Q: The target is a DUF2249 domain-containing protein from Haloglomus.

Target sequence: MSRARRLPEFEHAPTDRPRERLDHVEAGPPTPLKETLERLVELPDETVLVQFNDRAPQHLYPKLDDRGYEFETVTADDVAVTAIWK

Starting minibinder: NKLKRIFKPKNLSGESVIEIISDAEDYLEKRLLELPKISERDFEEIRRKFREMVRIYRRIRRKVRRGEKDYEEDYREAYRLAESIYRIIERN

A model of the two together, with the target as the first chain:
Amino acid sequence: MSRARRLPEFEHAPTDRPRERLDHVEAGPPTPLKETLERLVELPDETVLVQFNDRAPQHLYPKLDDRGYEFETVTADDVAVTAIWK
Amino acid sequence: NKLKRIFKPKNLSGESVIEIISDAEDYLEKRLLELPKISERDFEEIRRKFREMVRIYRRIRRKVRRGEKDYEEDYREAYRLAESIYRIIERN
């Protein structure tokens, strides 16, 4: 199985923790929002979730703030990549 | 119907077209998430149409990067999909 997408360089996201990927680039609403929030409930605290989307996930950010997550989005090659961590 | 105000009729740059389609998707997603109920069949139909809108969005973006200007039909197709999603939402 080929490796999916390259991770960009993040300015703030931790580099020394496990990462789990969610690829929603072709999923379309509302899957990226719902699945990201659902996975975060079960994600180990030390794990960084890396979500790939076709654009910056505008509806996700306030929900992450409300839940106490840090996040950083980098857009490259027509893909918005959001790292989410505690 | 805010959808008609989002979609402009013509003479649009590729970057404007991309922004308009993105705005329409955001609006429709908000409407979908606000519905108290929706049948499984209608929800899956909306999901399929949203996936197609994402494919069109990405196709237009590729054309714009290449300097191609033949995205008018792509824009109309996105509008028809958005209208279809809106009608499914309205009947629920």

A: Every structure and every effect on binding discussed here is predicted by computation, not measured.

Q: Binder Ser22, in helix 2, hydrogen-bonds to target Arg55 and rests against it. What does S22F do?

A: It is predicted to be strongly beneficial, and this mutant becomes the incumbent, the design to beat. Phe22 gives up the hydrogen bond but still lies against Arg55, plausibly because an aromatic ring suits arginine's flat, charged end. Binder Asp26 gains bonds to target Arg55 and His59, and binder Glu25 reaches target Pro29. Meanwhile, binder Arg47 loses its hydrogen bond to target Thr31, and binder Tyr57 leaves target Arg55.

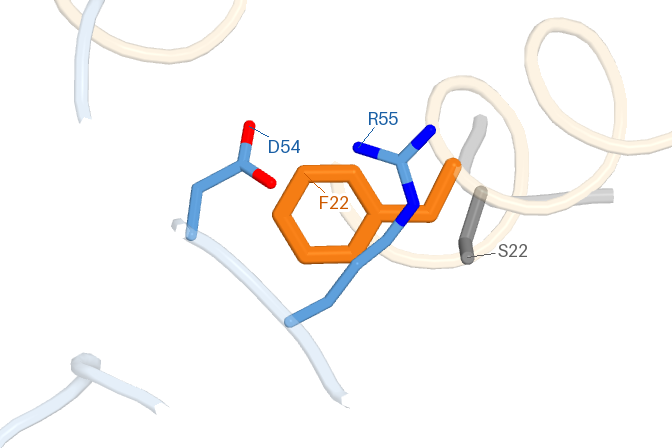
S22F beside target Asp54 and Arg55, with the old side chain gray, the new one orange and target residues blue. The close-ups each come from a single predicted structure, whose polar contacts are dashed; the discussion ignores those that don't recur across predictions.

Q: Binder Arg47, in helix 3, now only grazes target Pro30 and Thr31. How does R47M fare?

A: The swap is predicted to be strongly deleterious. No reliable bound arrangement emerges, and arginine's faint contacts don't explain so large an effect.

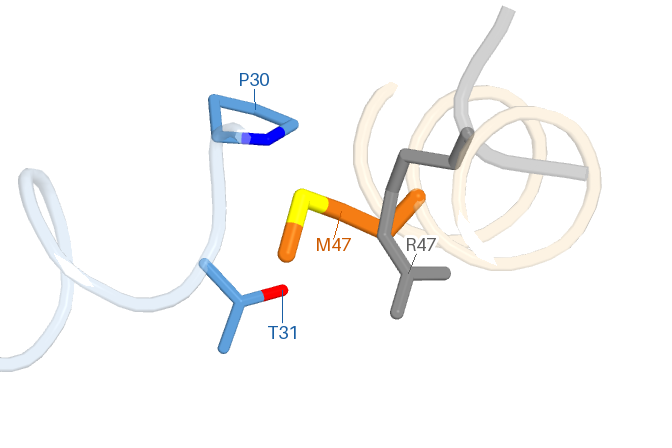
R47M near target Pro30 and Thr31.

Q: The binder's own Arg55, in helix 3, has no lasting contact with the target. What about R55K?

A: It is predicted to be neutral, so the incumbent stays. Lysine also finds no steady partner, and it preserves the charge, which may be why little changes.

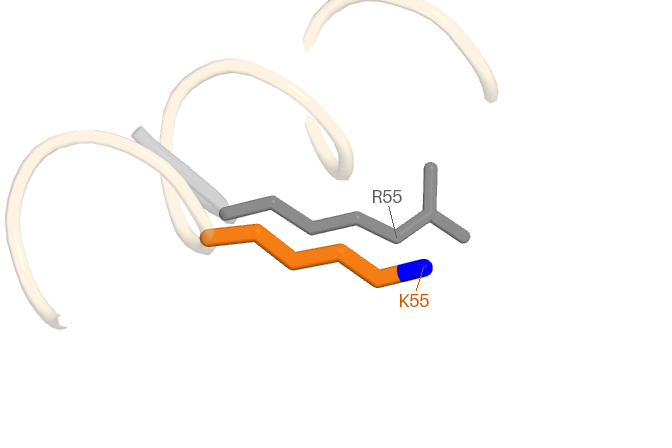
R55K on the binder, with no target residue close enough to draw.

Q: Binder Phe22 lies against target Arg55. What happens with F22Y?

A: This mutant is predicted to be strongly deleterious. Tyr22 still meets Arg55, but binder Glu29 loses target Pro30 and binder Lys30 loses target His59. The added hydroxyl may shift how helix 2 sits.

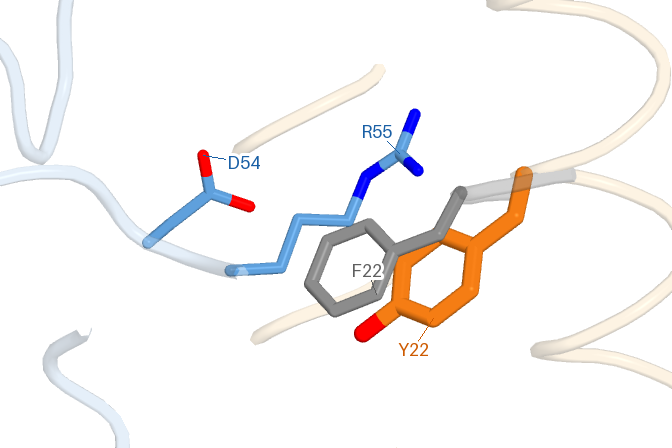
F22Y beside target Asp54 and Arg55.

Q: Binder Glu29, in helix 2, nestles against target Pro29, Pro30 and His59. And E29G?

A: That is predicted to be strongly deleterious, and the binder's placement becomes uncertain. Glycine removes the side chain's packing surface and tends to loosen helices, so either effect could contribute.

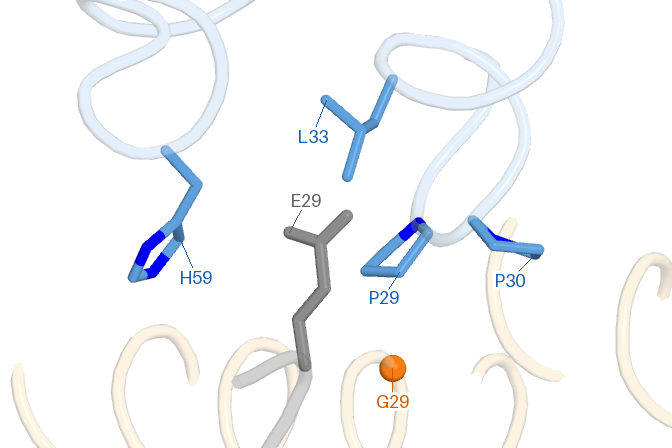
E29G among target Pro29, Pro30, Leu33 and His59.

Q: What if E29V puts valine against those same target residues?

A: It too is predicted to be strongly deleterious. Val29 keeps target Pro29 and His59 but misses Pro30, and binder Lys30 comes off His59. Valine may be too short to span this patch.

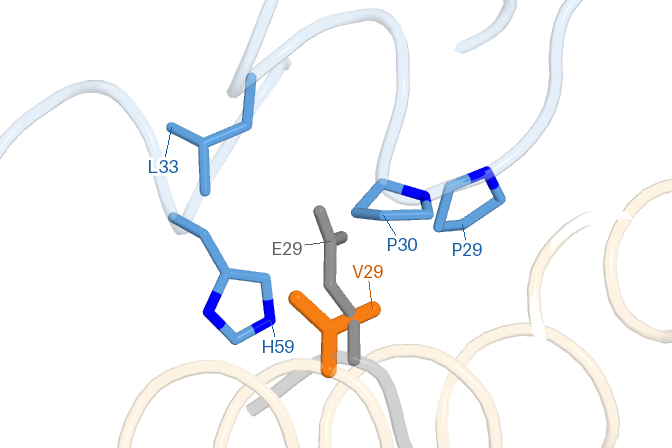
E29V among target Pro29, Pro30, Leu33 and His59.

Q: Binder Arg61, in helix 3, leans on target Asp78 and forms a salt bridge with it. How does R61K compare?

A: Although the charge is kept, the swap is predicted to be strongly deleterious. Lys61 merely brushes Asp78, while binder Lys30 and Tyr57 lose their packing against target His59 and Asp54, respectively. Arginine's longer reach and forked tip probably hold the carboxylate better.

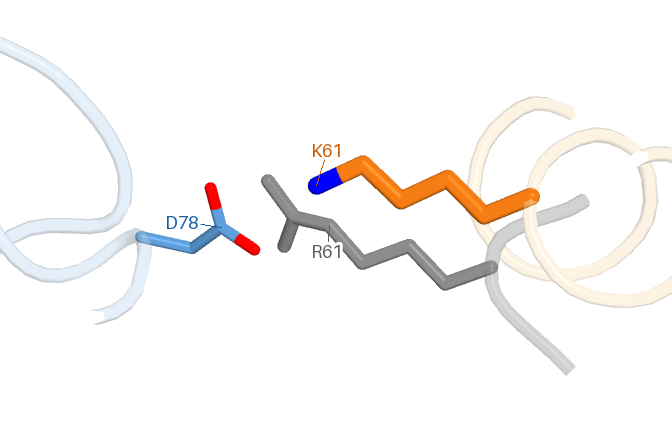
R61K beside target Asp78.

Q: Back at binder Phe22, against target Arg55, what does F22W give?

A: It is predicted to be deleterious. Trp22 stays against Arg55 and adds a backbone hydrogen bond to it. However, binder Asp26 and Lys30 lose target His59, and binder Arg58 loses its packing against target Glu26. The larger ring may displace neighboring contacts.

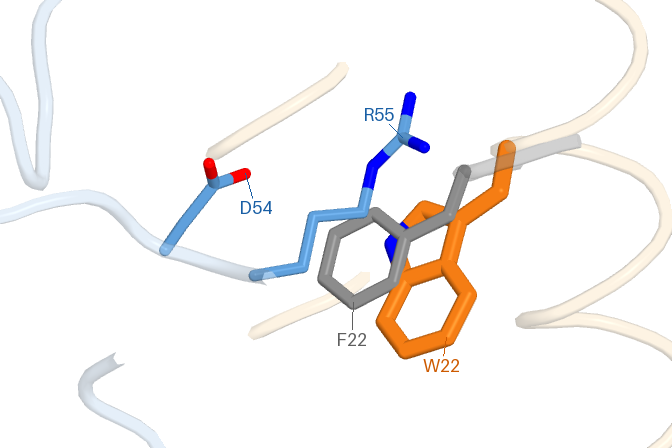
F22W beside target Asp54 and Arg55.

Q: Binder Phe50, in helix 3, sits on target Pro29. What is the effect of F50I?

A: The change is predicted to be strongly deleterious, with no dependable placement on the target. Aromatic faces stack well on proline rings, and branched isoleucine probably cannot reproduce that fit.

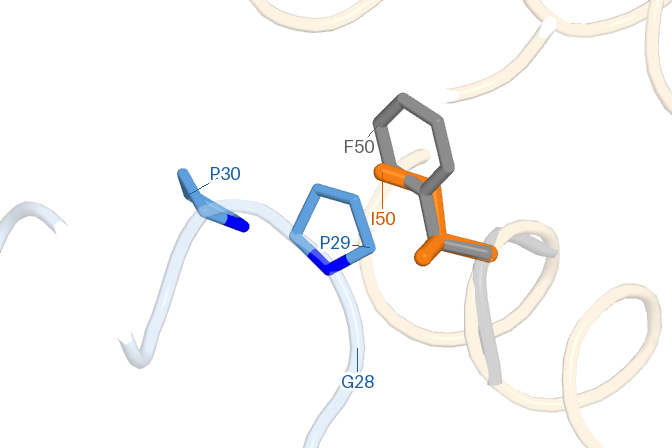
F50I, laid onto the earlier design's pose, near target Gly28, Pro29 and Pro30.

Q: Binder Asp26, in helix 2, has a salt bridge to target Arg55 and a backbone hydrogen bond to target His59. What about D26K?

A: Reversing this charge is predicted to be strongly deleterious. The backbone bond survives, but the salt bridge goes, and binder Glu29 loses target Pro30. Lysine likely replaces attraction to Arg55 with repulsion.

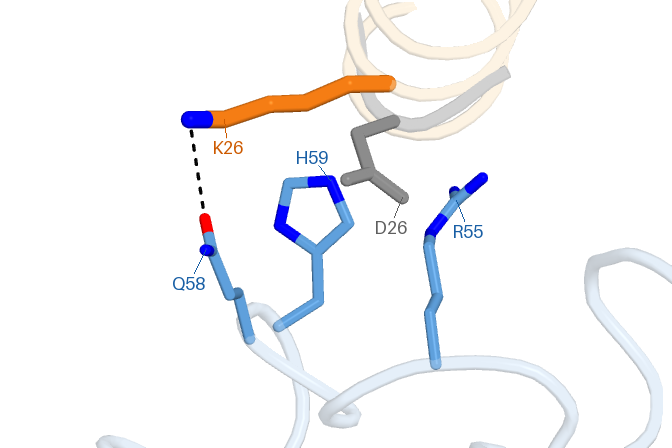
D26K near target Arg55, Gln58 and His59.

Q: Binder Glu25, on the same helix, touches target Pro29 and pairs with target Arg55, though it lies near the target's like-charged Asp54. How does E25K turn out?

A: It is predicted to be strongly deleterious, and no convincing complex forms. Losing the salt bridge to Arg55 presumably outweighs any relief near Asp54.

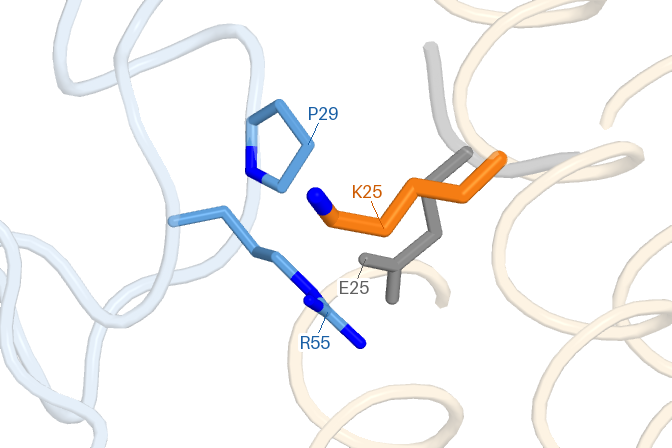
E25K near target Pro29 and Arg55.

Q: F22L changes the binder ring that meets target Arg55 to leucine. What follows?

A: The mutant is predicted to be strongly deleterious. Leu22 touches Arg55 and makes a backbone hydrogen bond to it, but binder Asp26 and Lys30 lose target His59, and binder Glu29 loses target Pro30. Taken with tyrosine and tryptophan, this suggests that the site prefers a compact, wholly nonpolar aromatic ring.

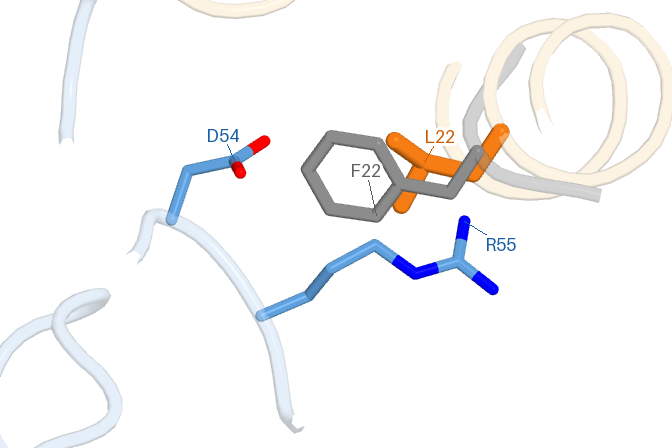
F22L beside target Asp54 and Arg55.

Q: And F50V, where binder Phe50 covers target Pro29?

A: Valine is predicted to be strongly deleterious there. As with isoleucine, the binder finds no trustworthy position, supporting the idea that this proline needs a broad, flat partner.

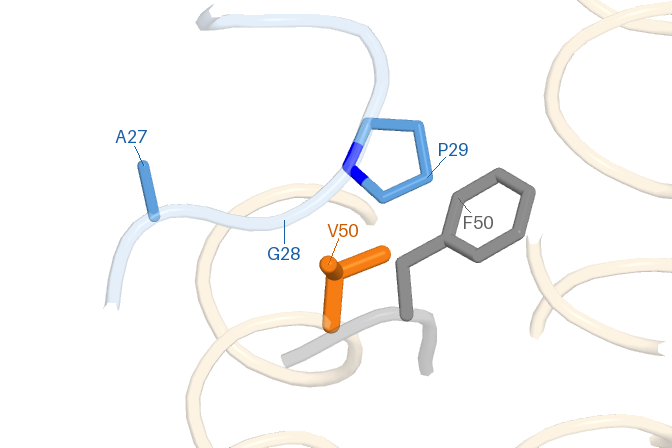
F50V near target Ala27, Gly28 and Pro29.

Q: Binder Arg51, in helix 3, makes only glancing contact with target Glu26 and Ala27. What does R51Q do?

A: It is predicted to be beneficial, and it joins S22F in the new incumbent. Gln51 hydrogen-bonds to the backbone of target Glu26 and Gly28. Its shorter, amide-tipped side chain seems well matched to this loop's exposed backbone.

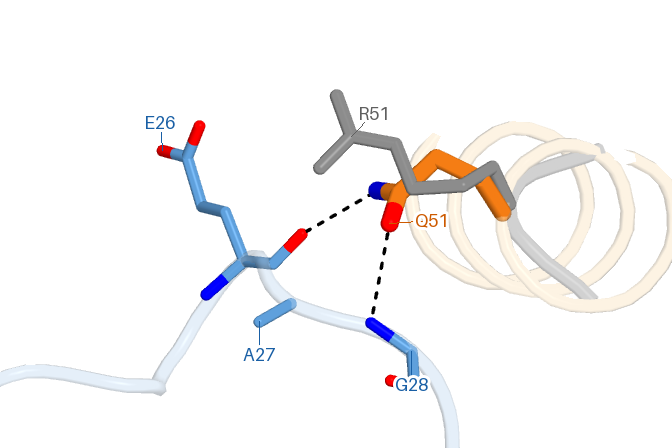
R51Q beside target Glu26, Ala27 and Gly28.

Q: Binder Tyr57, also in helix 3, presses against target Asp54 and hydrogen-bonds to it. How about Y57K?

A: That swap is predicted to be deleterious. Lys57 forms a salt bridge with Asp54, which binder Phe22 now touches too. But binder Gln51 loses its bonds to the target backbone, and binder Arg65 loses its salt bridge to target Asp78. The new pairing may draw helix 3 away from its other partners.

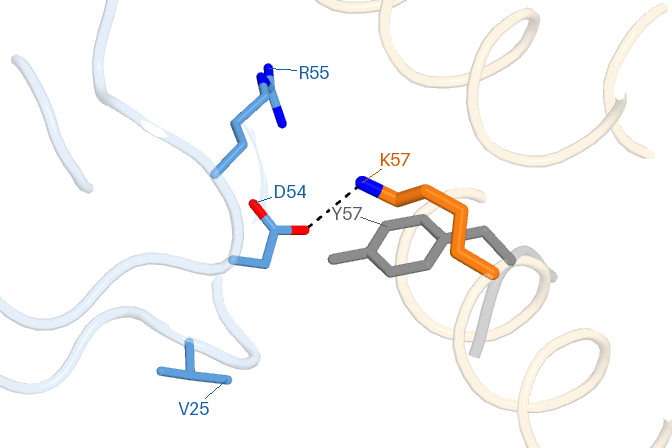
Y57K near target Val25, Asp54 and Arg55.

Q: Binder Arg5, in helix 1, has no regular partner on the target. What comes of R5E?

A: It is predicted to be strongly deleterious. Glu5 has no regular partner either, so the contacts leave this result unexplained.

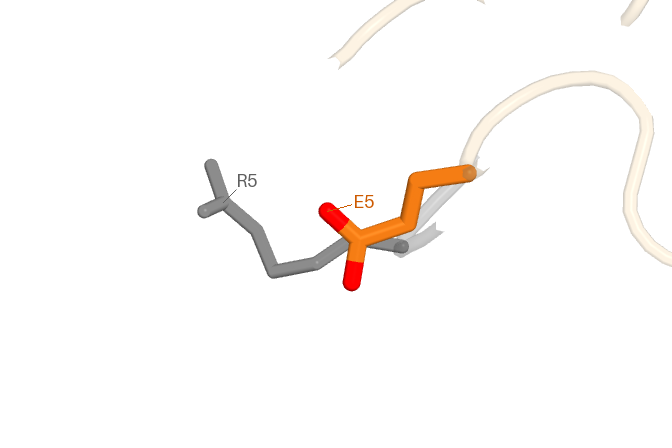
R5E, with the old binder laid onto the new pose and no target residue close enough to draw.

Q: Binder Pro36 lies in a loop, without any persistent target contact. What about P36E?

A: This swap is predicted to be strongly deleterious. Glu36 makes no steady contact itself, but binder Glu29 loses target Pro30. Proline's rigidity might help position the adjoining helices, though the contacts don't establish that.

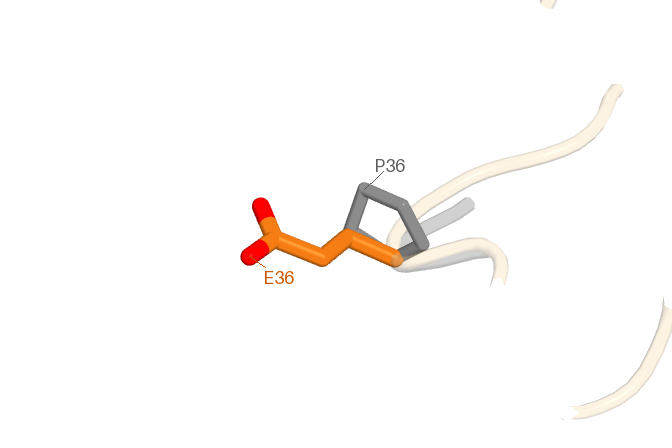
P36E, with no target residue close enough to draw.

Q: Which design is best overall?

A: The incumbent carrying S22F and R51Q. Relative to the start, the pair is predicted to be strongly beneficial, and the interface is modelled with confidence.

Final sequence: NKLKRIFKPKNLSGESVIEIIFDAEDYLEKRLLELPKISERDFEEIRRKFQEMVRIYRRIRRKVRRGEKDYEEDYREAYRLAESIYRIIERN

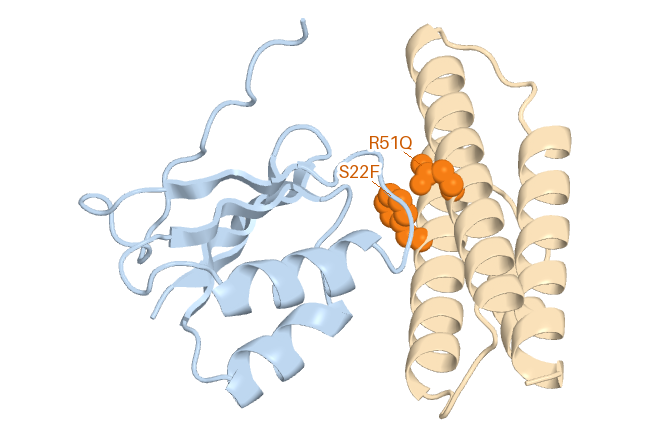
The final complex, with the target pale blue, the binder pale orange and the side chains changed by S22F and R51Q as orange spheres.

Q: What does this target want from a binder?

A: On helix 2, the predictions favor surrounding target Arg55 with binder Phe22 and the acidic Glu25 and Asp26, while the long side chain of binder Glu29 spans target Pro29, Pro30 and His59. On helix 3, they favor aromatic Phe50 against target Pro29, the amide of Gln51 at the target's loop backbone, Tyr57 at target Asp54, and Arg61 and Arg65 paired with target Asp78.

They disfavor lysine at binder positions 25, 26, 57 and 61, glycine or valine at 29, branched aliphatic residues at 50, and even close relatives of phenylalanine at 22. They also favor keeping binder Arg5, Pro36 and Arg47, so having little contact with the target does not mean that a position is free to change.